User: The target is a YbaK/EbsC family protein from an unclassified Streptomyces, possibly just one domain of it, and the binder is a nanobody.

Target: MVTVQGYLQQRNVACKEYQHSPAYTAIARAEALVRMHSVDPLDVVKVLLLRAGRFRSKWSLVIIPAGRRLNMYTASQSVGRECRLATEQEIRKMFPWCSLGCLPALGGLLRIPQYIDPDVCQRQVIIFSAGEPAHSVEVSLDDLINVEPDVAVKALCRVAI

Starting nanobody: QVQLQESGGGLVQAGGSLRLSCAASERIDNFYKMGWFRQAPGREREFLAQIVIYDGTTYYAESVKDRTTISRDNAKNTVYLEMNNLNADDTGIYFCAAGLTSSSVSPSTFKYWGQGTQVTVSS

Predicted starting complex, target first:
Amino acid sequence: MVTVQGYLQQRNVACKEYQHSPAYTAIARAEALVRMHSVDPLDVVKVLLLRAGRFRSKWSLVIIPAGRRLNMYTASQSVGRECRLATEQEIRKMFPWCSLGCLPALGGLLRIPQYIDPDVCQRQVIIFSAGEPAHSVEVSLDDLINVEPDVAVKALCRVAI
Amino acid sequence: QVQLQESGGGLVQAGGSLRLSCAASERIDNFYKMGWFRQAPGREREFLAQIVIYDGTTYYAESVKDRTTISRDNAKNTVYLEMNNLNADDTGIYFCAAGLTSSSVSPSTFKYWGQGTQVTVSS
Repeated sequence: MVTVQGYLQQRNVACKEYQHSPAYTAIARAEALVRMHSVDPLDVVKVLLLRAGRFRSKWSLVIIPAGRRLNMYTASQSVGRECRLATEQEIRKMFPWCSLGCLPALGGLLRIPQYIDPDVCQRQVIIFSAGEPAHSVEVSLDDLINVEPDVAVKALCRVAI
Repeated sequence: QVQLQESGGGLVQAGGSLRLSCAASERIDNFYKMGWFRQAPGREREFLAQIVIYDGTTYYAESVKDRTTISRDNAKNTVYLEMNNLNADDTGIYFCAAGLTSSSVSPSTFKYWGQGTQVTVSS
């Protein structure tokens, strides 16, 4: 099984690793990282699995700031198809190695496209789970974007206008 | 497979104006920013201008800010560069570029590049 760190190392992407108290949400992860490692909470991202379409569904990751909520209407308009969040059961089936609430911001590792909210695009680094509740990684956003095979910017939280 | 295509280059008289277009092969709102660079023979690529696609924010190199405008038309998937009061130092190849982050204006922060269009300023 390719780990988050192994995936990044194979692509020559440097990362910082953080051990922290267990977190099952992006907000809890940001709080633990701020408390234990003095990171900037604005660098922590929320990673969600999105299902688009009714009959032949397509999966994508959406990457938004940890403190923001996905706006499903905005996301559907940006993607151009009706969307919903994956269920916990769907996530467990697709990514059984990954703890719930701990998806990494690595569409290439998950073999699906990823969409990044414009507010995340403003960060120099991003921090996300390494697939486990107590382990996170920090990477240069530019370095990650350069190696990830299928990335686009989409308005995901705010109404675009 | 993102493609950027510049047009509008050519010969321009000193004191004249430059108007370039960059057409993207996909929606430009798939990018965070688009910008323009130029390269004179024997020199490194020089940043001229960028526009943040999401909100329209613009940023210009200090050396050209008083005579340069970047704009976009999302419906046409096109970004424009207008530069006035040209001189011989403006001669070079002009490149369109697109990036996915708000990082510095270094060429390394732009993932996609056009092939460039030659602009020659004559006296």

Where does it sit?

Advisor: It covers helical target residues P118, C121, Q122, L141, D142 and I145, plus the strand and loop stretch from E148 to K154. CDR1 and CDR3 make most of the contacts. Numbering is sequential along each chain, and mutations are always in the nanobody. All structures and binding effects here are computed, not measured.

User: What does the first trial, Y54→E in CDR2, do?

Advisor: Computed binding stays about level. Y54 rests against the target's P118, whereas glutamate forms a salt bridge with its R158. One contact seems to compensate for the other, and the start remains the running best.

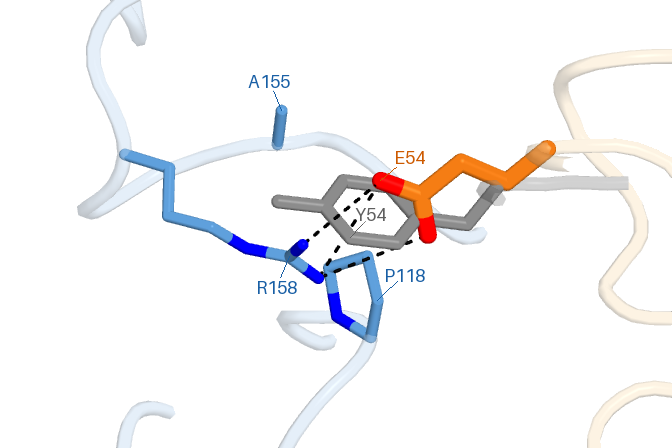
Y54→E with target P118, A155 and R158; in close-ups, old side chains are gray, new ones orange and target residues blue. Only one of the repeated predictions is pictured each time, with dashes for its possible hydrogen bonds; some don't hold up in repeat predictions, and the text doesn't count them.

User: And R27→G + N30→M in CDR1?

Advisor: There is little change in computed binding, so neither is kept. Glycine removes a positive charge near the target's K154, but methionine loses N30's hydrogen bond to that lysine, and the effects may cancel. Position 30 still touches target A152 and keeps its backbone hydrogen bond with V153.

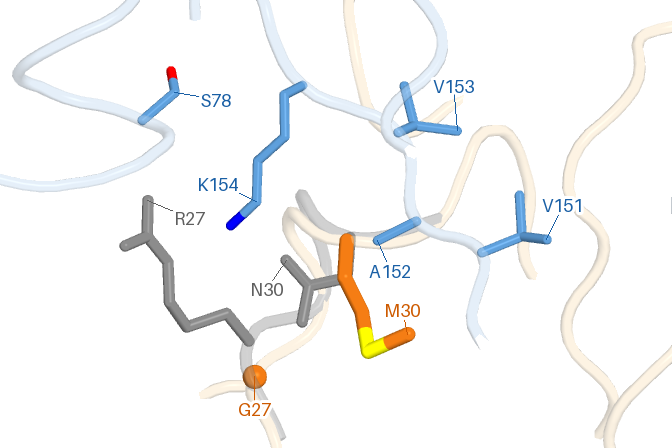
R27→G + N30→M with target S78 and V151 to K154.

User: What about D29→S + Y32→N, also in CDR1?

Advisor: Computed binding goes down sharply, and the nanobody cannot be placed reliably. D29 only grazes target V153, while Y32's ring lies against P118, C121 and Q122. Losing that broad surface is the likelier cause, though the pair isn't separated.

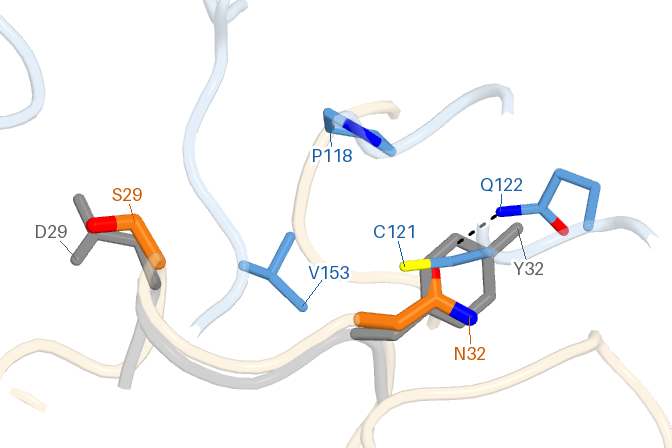
D29→S + Y32→N with target P118, C121, Q122 and V153.

User: How does N30→M + F31→I fare?

Advisor: It sends computed binding far down, leaving no dependable pose. N30→M is tolerated alongside R27→G, so suspicion falls on F31→I, even though F31 hardly reaches the target's V153.

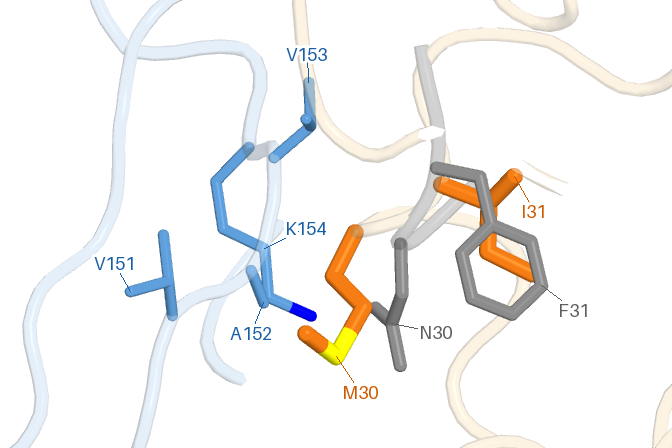
N30→M + F31→I, laid onto the earlier pose, with target V151 to K154.

User: And F31→D alone?

Advisor: Computed binding goes down steeply, again without a trustworthy pose. F31's faint contact with the target doesn't explain this. Since both the aliphatic and the charged replacement accompany large losses, the ring may support CDR1's shape.

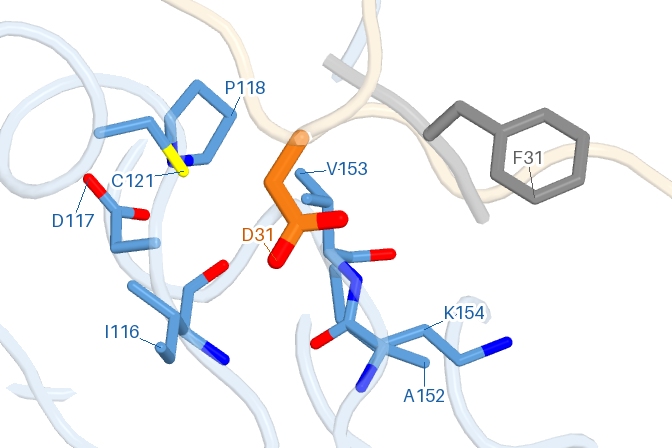
F31→D, laid onto the earlier pose, with target residues including P118, C121 and V153.

User: What happens with S102→V + K111→M in CDR3?

Advisor: A large drop in computed binding follows, and the placement becomes uncertain. S102 hydrogen-bonds to target C121 and touches Q122, while K111 donates hydrogen bonds to the backbone of I145 and E148. Methionine's side chain cannot do that, and branched valine may crowd its site. Either could be responsible.

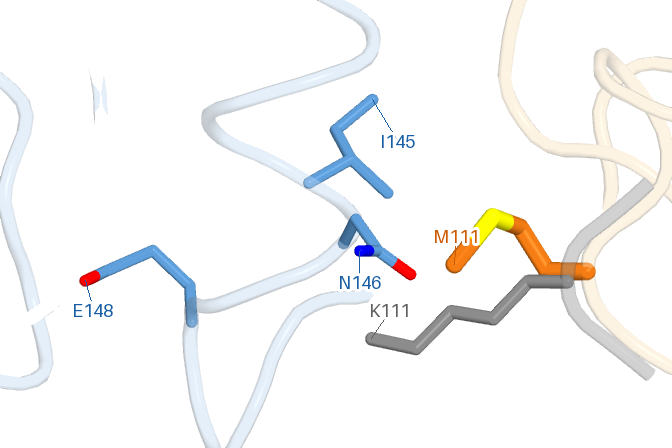
K111→M with target I145, N146 and E148.

User: What about D29→S + T57→K?

Advisor: Computed binding goes up, and this becomes the running best. Position 29 only brushes target V153 before and after, and position 57, in CDR2, has no lasting contact either way. The contacts don't explain the gain or say which mutation supplies it. Serine's acceptability here does point further toward Y32→N in the earlier loss.

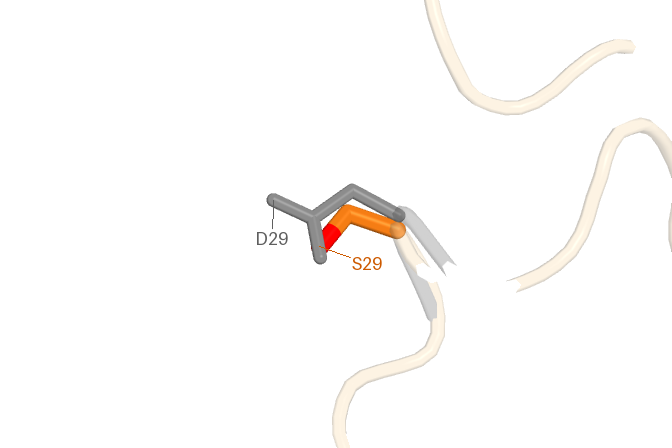
D29→S, with no target residue close enough to draw.

User: Building on that, T109→S in CDR3?

Advisor: Computed binding holds steady. Removing the methyl group ends a marginal contact with target D142, which apparently contributes little. The running best keeps T109.

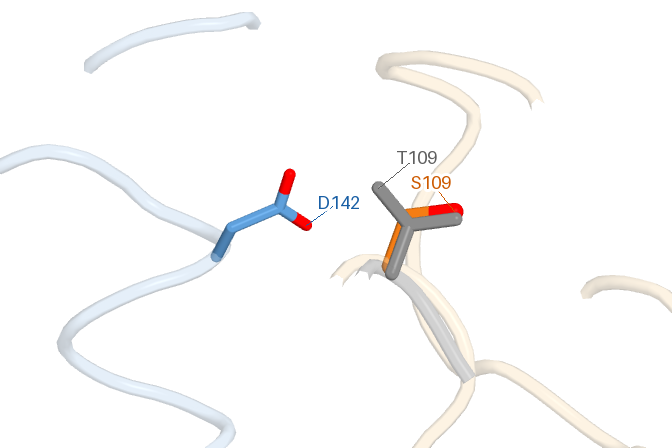
T109→S with target D142.

User: And S103→F + K111→D?

Advisor: Computed binding goes down heavily, with no reliable arrangement of the complex. Phenylalanine cannot make S103's hydrogen bond to target D142. Aspartate replaces K111's donor group with a negative charge, a poor match for the backbone oxygens of I145 and E148. Both are plausible causes.

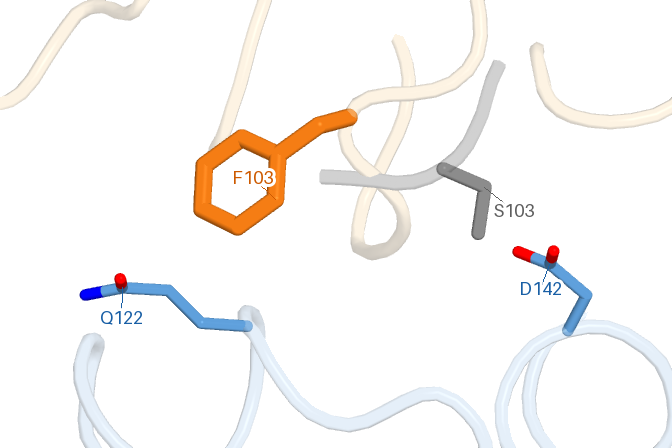
S103→F, laid onto the earlier pose, with target Q122 and D142.

User: How about Y54→R + L100→N?

Advisor: This pair takes computed binding a long way down, and the pose is unresolved. In the running best, Y54 touches target P118 and hydrogen-bonds to Q122. L100, in CDR3, nestles among I145, V151 and V153, a hydrophobic patch that probably suits asparagine poorly. This trial alone cannot divide the effect.

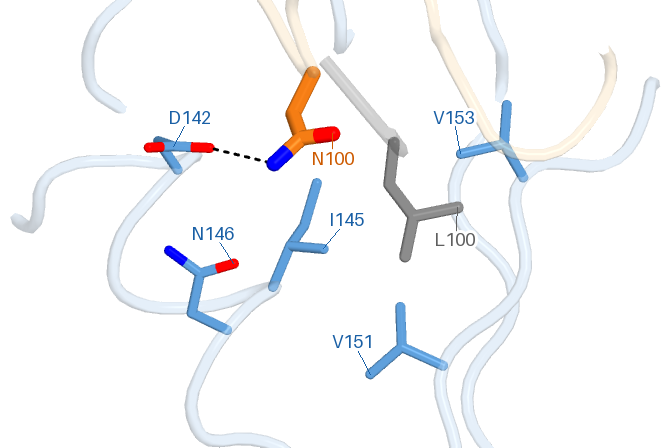
L100→N with target D142, I145, N146, V151 and V153.

User: What does Y54→F do?

Advisor: It leaves computed binding essentially unchanged and isn't kept. Without the hydroxyl, the bond to target Q122 goes. The ring still meets P118 and adds A155, R158, V159 and A160, with a backbone hydrogen bond to I161. Elsewhere, the nanobody's R72 also bonds to I161, but K111 loses its bond to E148. A wider footprint need not improve the prediction.

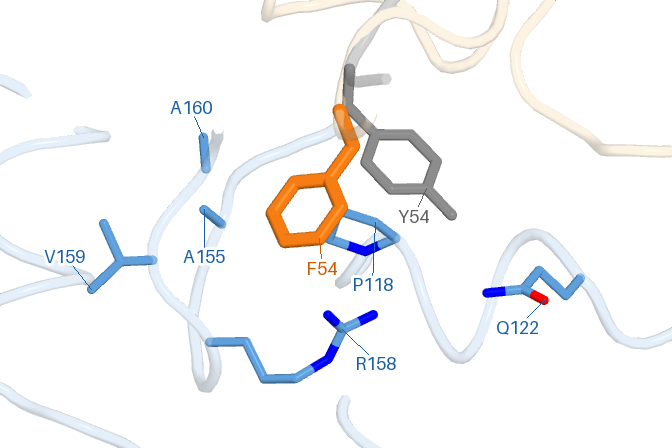
Y54→F with target P118, Q122, A155 and R158 to A160.

User: And Y54→R + S102→G?

Advisor: Computed binding is about the same, so the running best stands. Arginine keeps the contact with target P118 and trades the Q122 hydrogen bond for a salt bridge with D119, but sits near the like-charged R158. Glycine loses contact with Q122 while retaining the backbone bond to C121. Since R54 is tolerated here, L100→N is the likelier cause of the earlier drop.

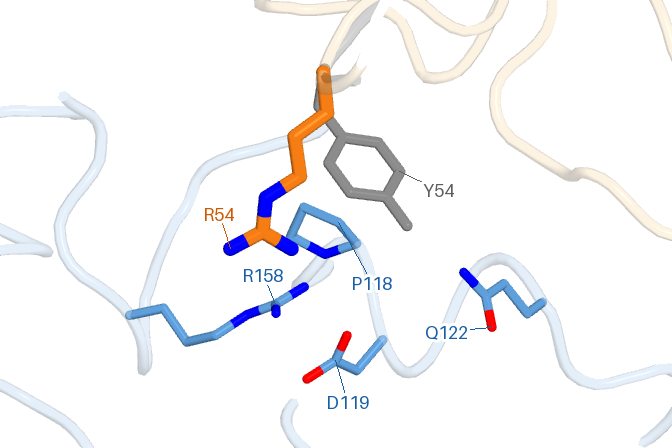
Y54→R with target P118, D119, Q122 and R158.

User: What about S102→A alone?

Advisor: Up goes computed binding, giving a new running best. Alanine keeps both the backbone bond to target C121 and the contact with Q122, although the nanobody's Y32 loses touch with Q122. Serine's side chain has no hydrogen bond to the target in the preceding best, so dropping the hydroxyl may avoid burying an unpaired polar group.

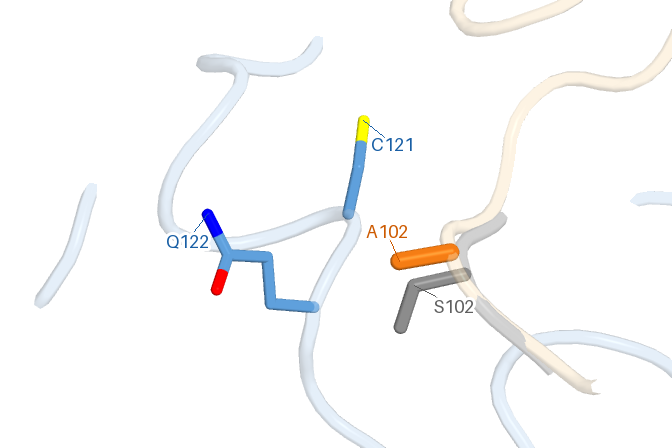
S102→A with target C121 and Q122.

User: How does L100→R fare?

Advisor: Computed binding goes down drastically, and no convincing pose emerges. Leucine lies against target I145, V151, A152 and V153. Arginine would bring a long, charged side chain into that nonpolar patch. Together with the asparagine result, this suggests the position needs a hydrophobic residue.

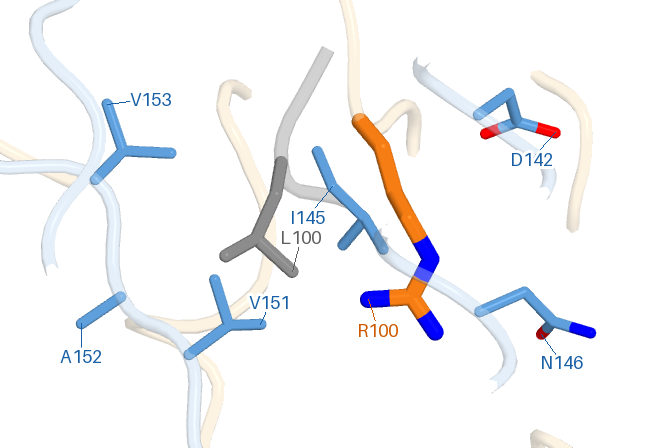
L100→R with target D142, I145, N146 and V151 to V153.

User: And I28→T + V52→E?

Advisor: With these, computed binding goes up, and both join the running best. Neither position, in CDR1 and CDR2 respectively, has a persistent target contact before or after. Elsewhere, Y32 regains target Q122, Y54 reaches V153 and K111 meets V151. The loops may settle differently, but neither mutation can be credited alone.

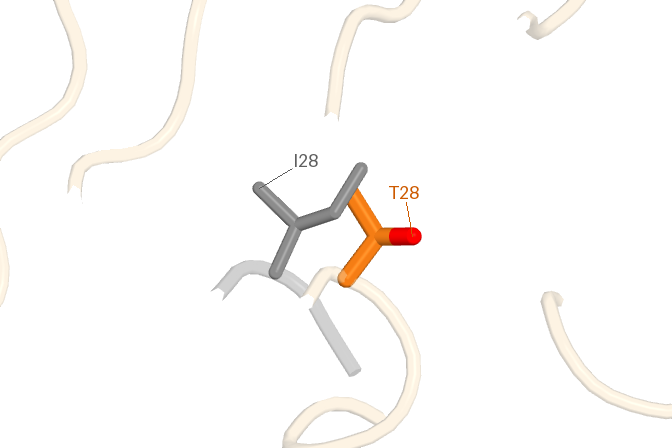
I28→T, with no target residue close enough to draw.

User: What happens with N30→Y + Y54→L?

Advisor: Computed binding goes far down, and the nanobody's position is unclear. Bulky tyrosine could disturb N30's fit against target A152, V153 and K154, while leucine replaces a ring spanning P118 and V153. Both positions tolerate other changes, so the cause stays open.

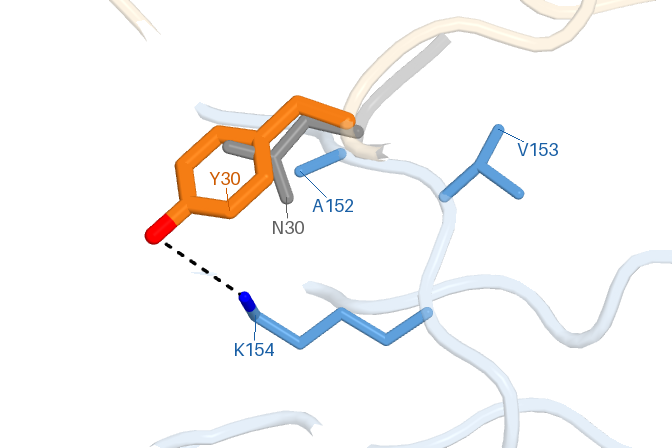
N30→Y with target A152, V153 and K154.

User: What about T101→Y + S103→T in CDR3?

Advisor: The result is a steep fall in computed binding. Tyrosine keeps T101's contacts with target L141 and D142, including a hydrogen bond to D142, and adds I145. However, threonine at 103 loses serine's bond to D142, N30 leaves A152, and K111 loses E148 and V151. A new salt bridge from the nanobody's D55 to target R158 doesn't compensate. The added bulk may shift the interface.

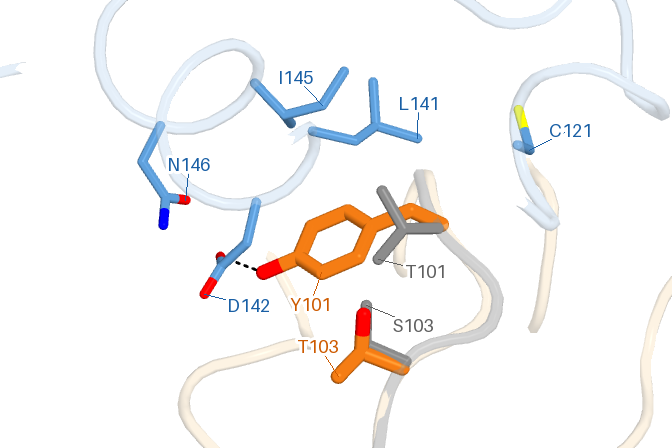
T101→Y + S103→T with target C121, L141, D142, I145 and N146.

User: And T101→V?

Advisor: Computed binding goes down, so T101 stays. Valine has nearly threonine's shape and touches target L141, D142 and I145, but lacks the hydroxyl that bonds to D142. S103's bond to D142 also disappears, as does K111's contact with V151. The two hydroxyls may work together around that carboxylate.

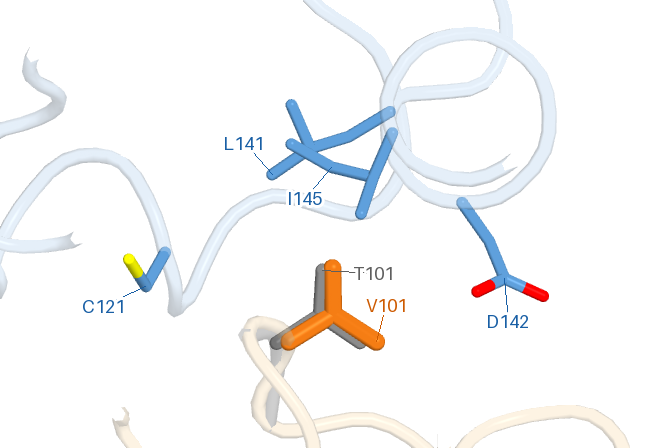
T101→V with target C121, L141, D142 and I145.

User: Which design is best overall?

Advisor: It carries I28→T + D29→S + V52→E + T57→K + S102→A. Its computed binding is far above the start's, and its interface is predicted with confidence.

Final nanobody: QVQLQESGGGLVQAGGSLRLSCAASERTSNFYKMGWFRQAPGREREFLAQIEIYDGKTYYAESVKDRTTISRDNAKNTVYLEMNNLNADDTGIYFCAAGLTASSVSPSTFKYWGQGTQVTVSS

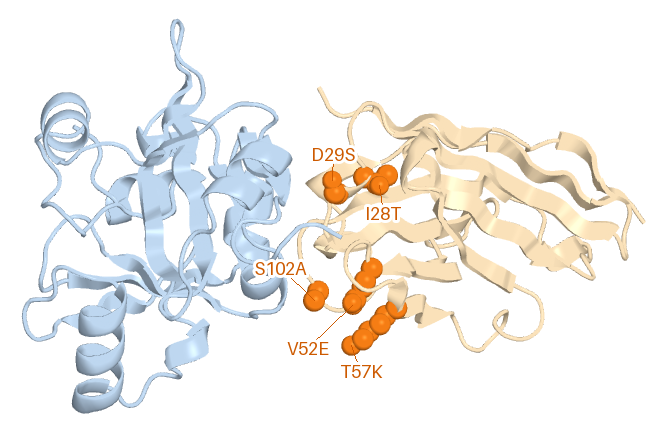
The whole final complex, with the target pale blue, the nanobody pale orange and side chains that differ from the start as orange spheres.

User: What does this target want from a binder?

Advisor: The predictions favor a CDR3 with hydrophobic L100 against the target's I145, V151 and V153, and small hydroxyl side chains at 101 and 103 bonding to its D142. Position 102 does best as alanine, with its backbone paired to target C121. K111 supplies a donor for the backbone of target I145 and E148, though it is only changed in pairs.

In CDR1, they favor aromatic F31, probably for loop support, and Y32 across target P118, C121 and Q122, with position 30's backbone bonded to V153. Position 54 accepts aromatic or charged side chains, and gains can also come from residues with little direct contact.

The changes to avoid are polar or charged residues at 100, loss of the rings at 31 and 32, removal of the hydrogen bonds to target D142, and probably extra bulk from 101 to 103.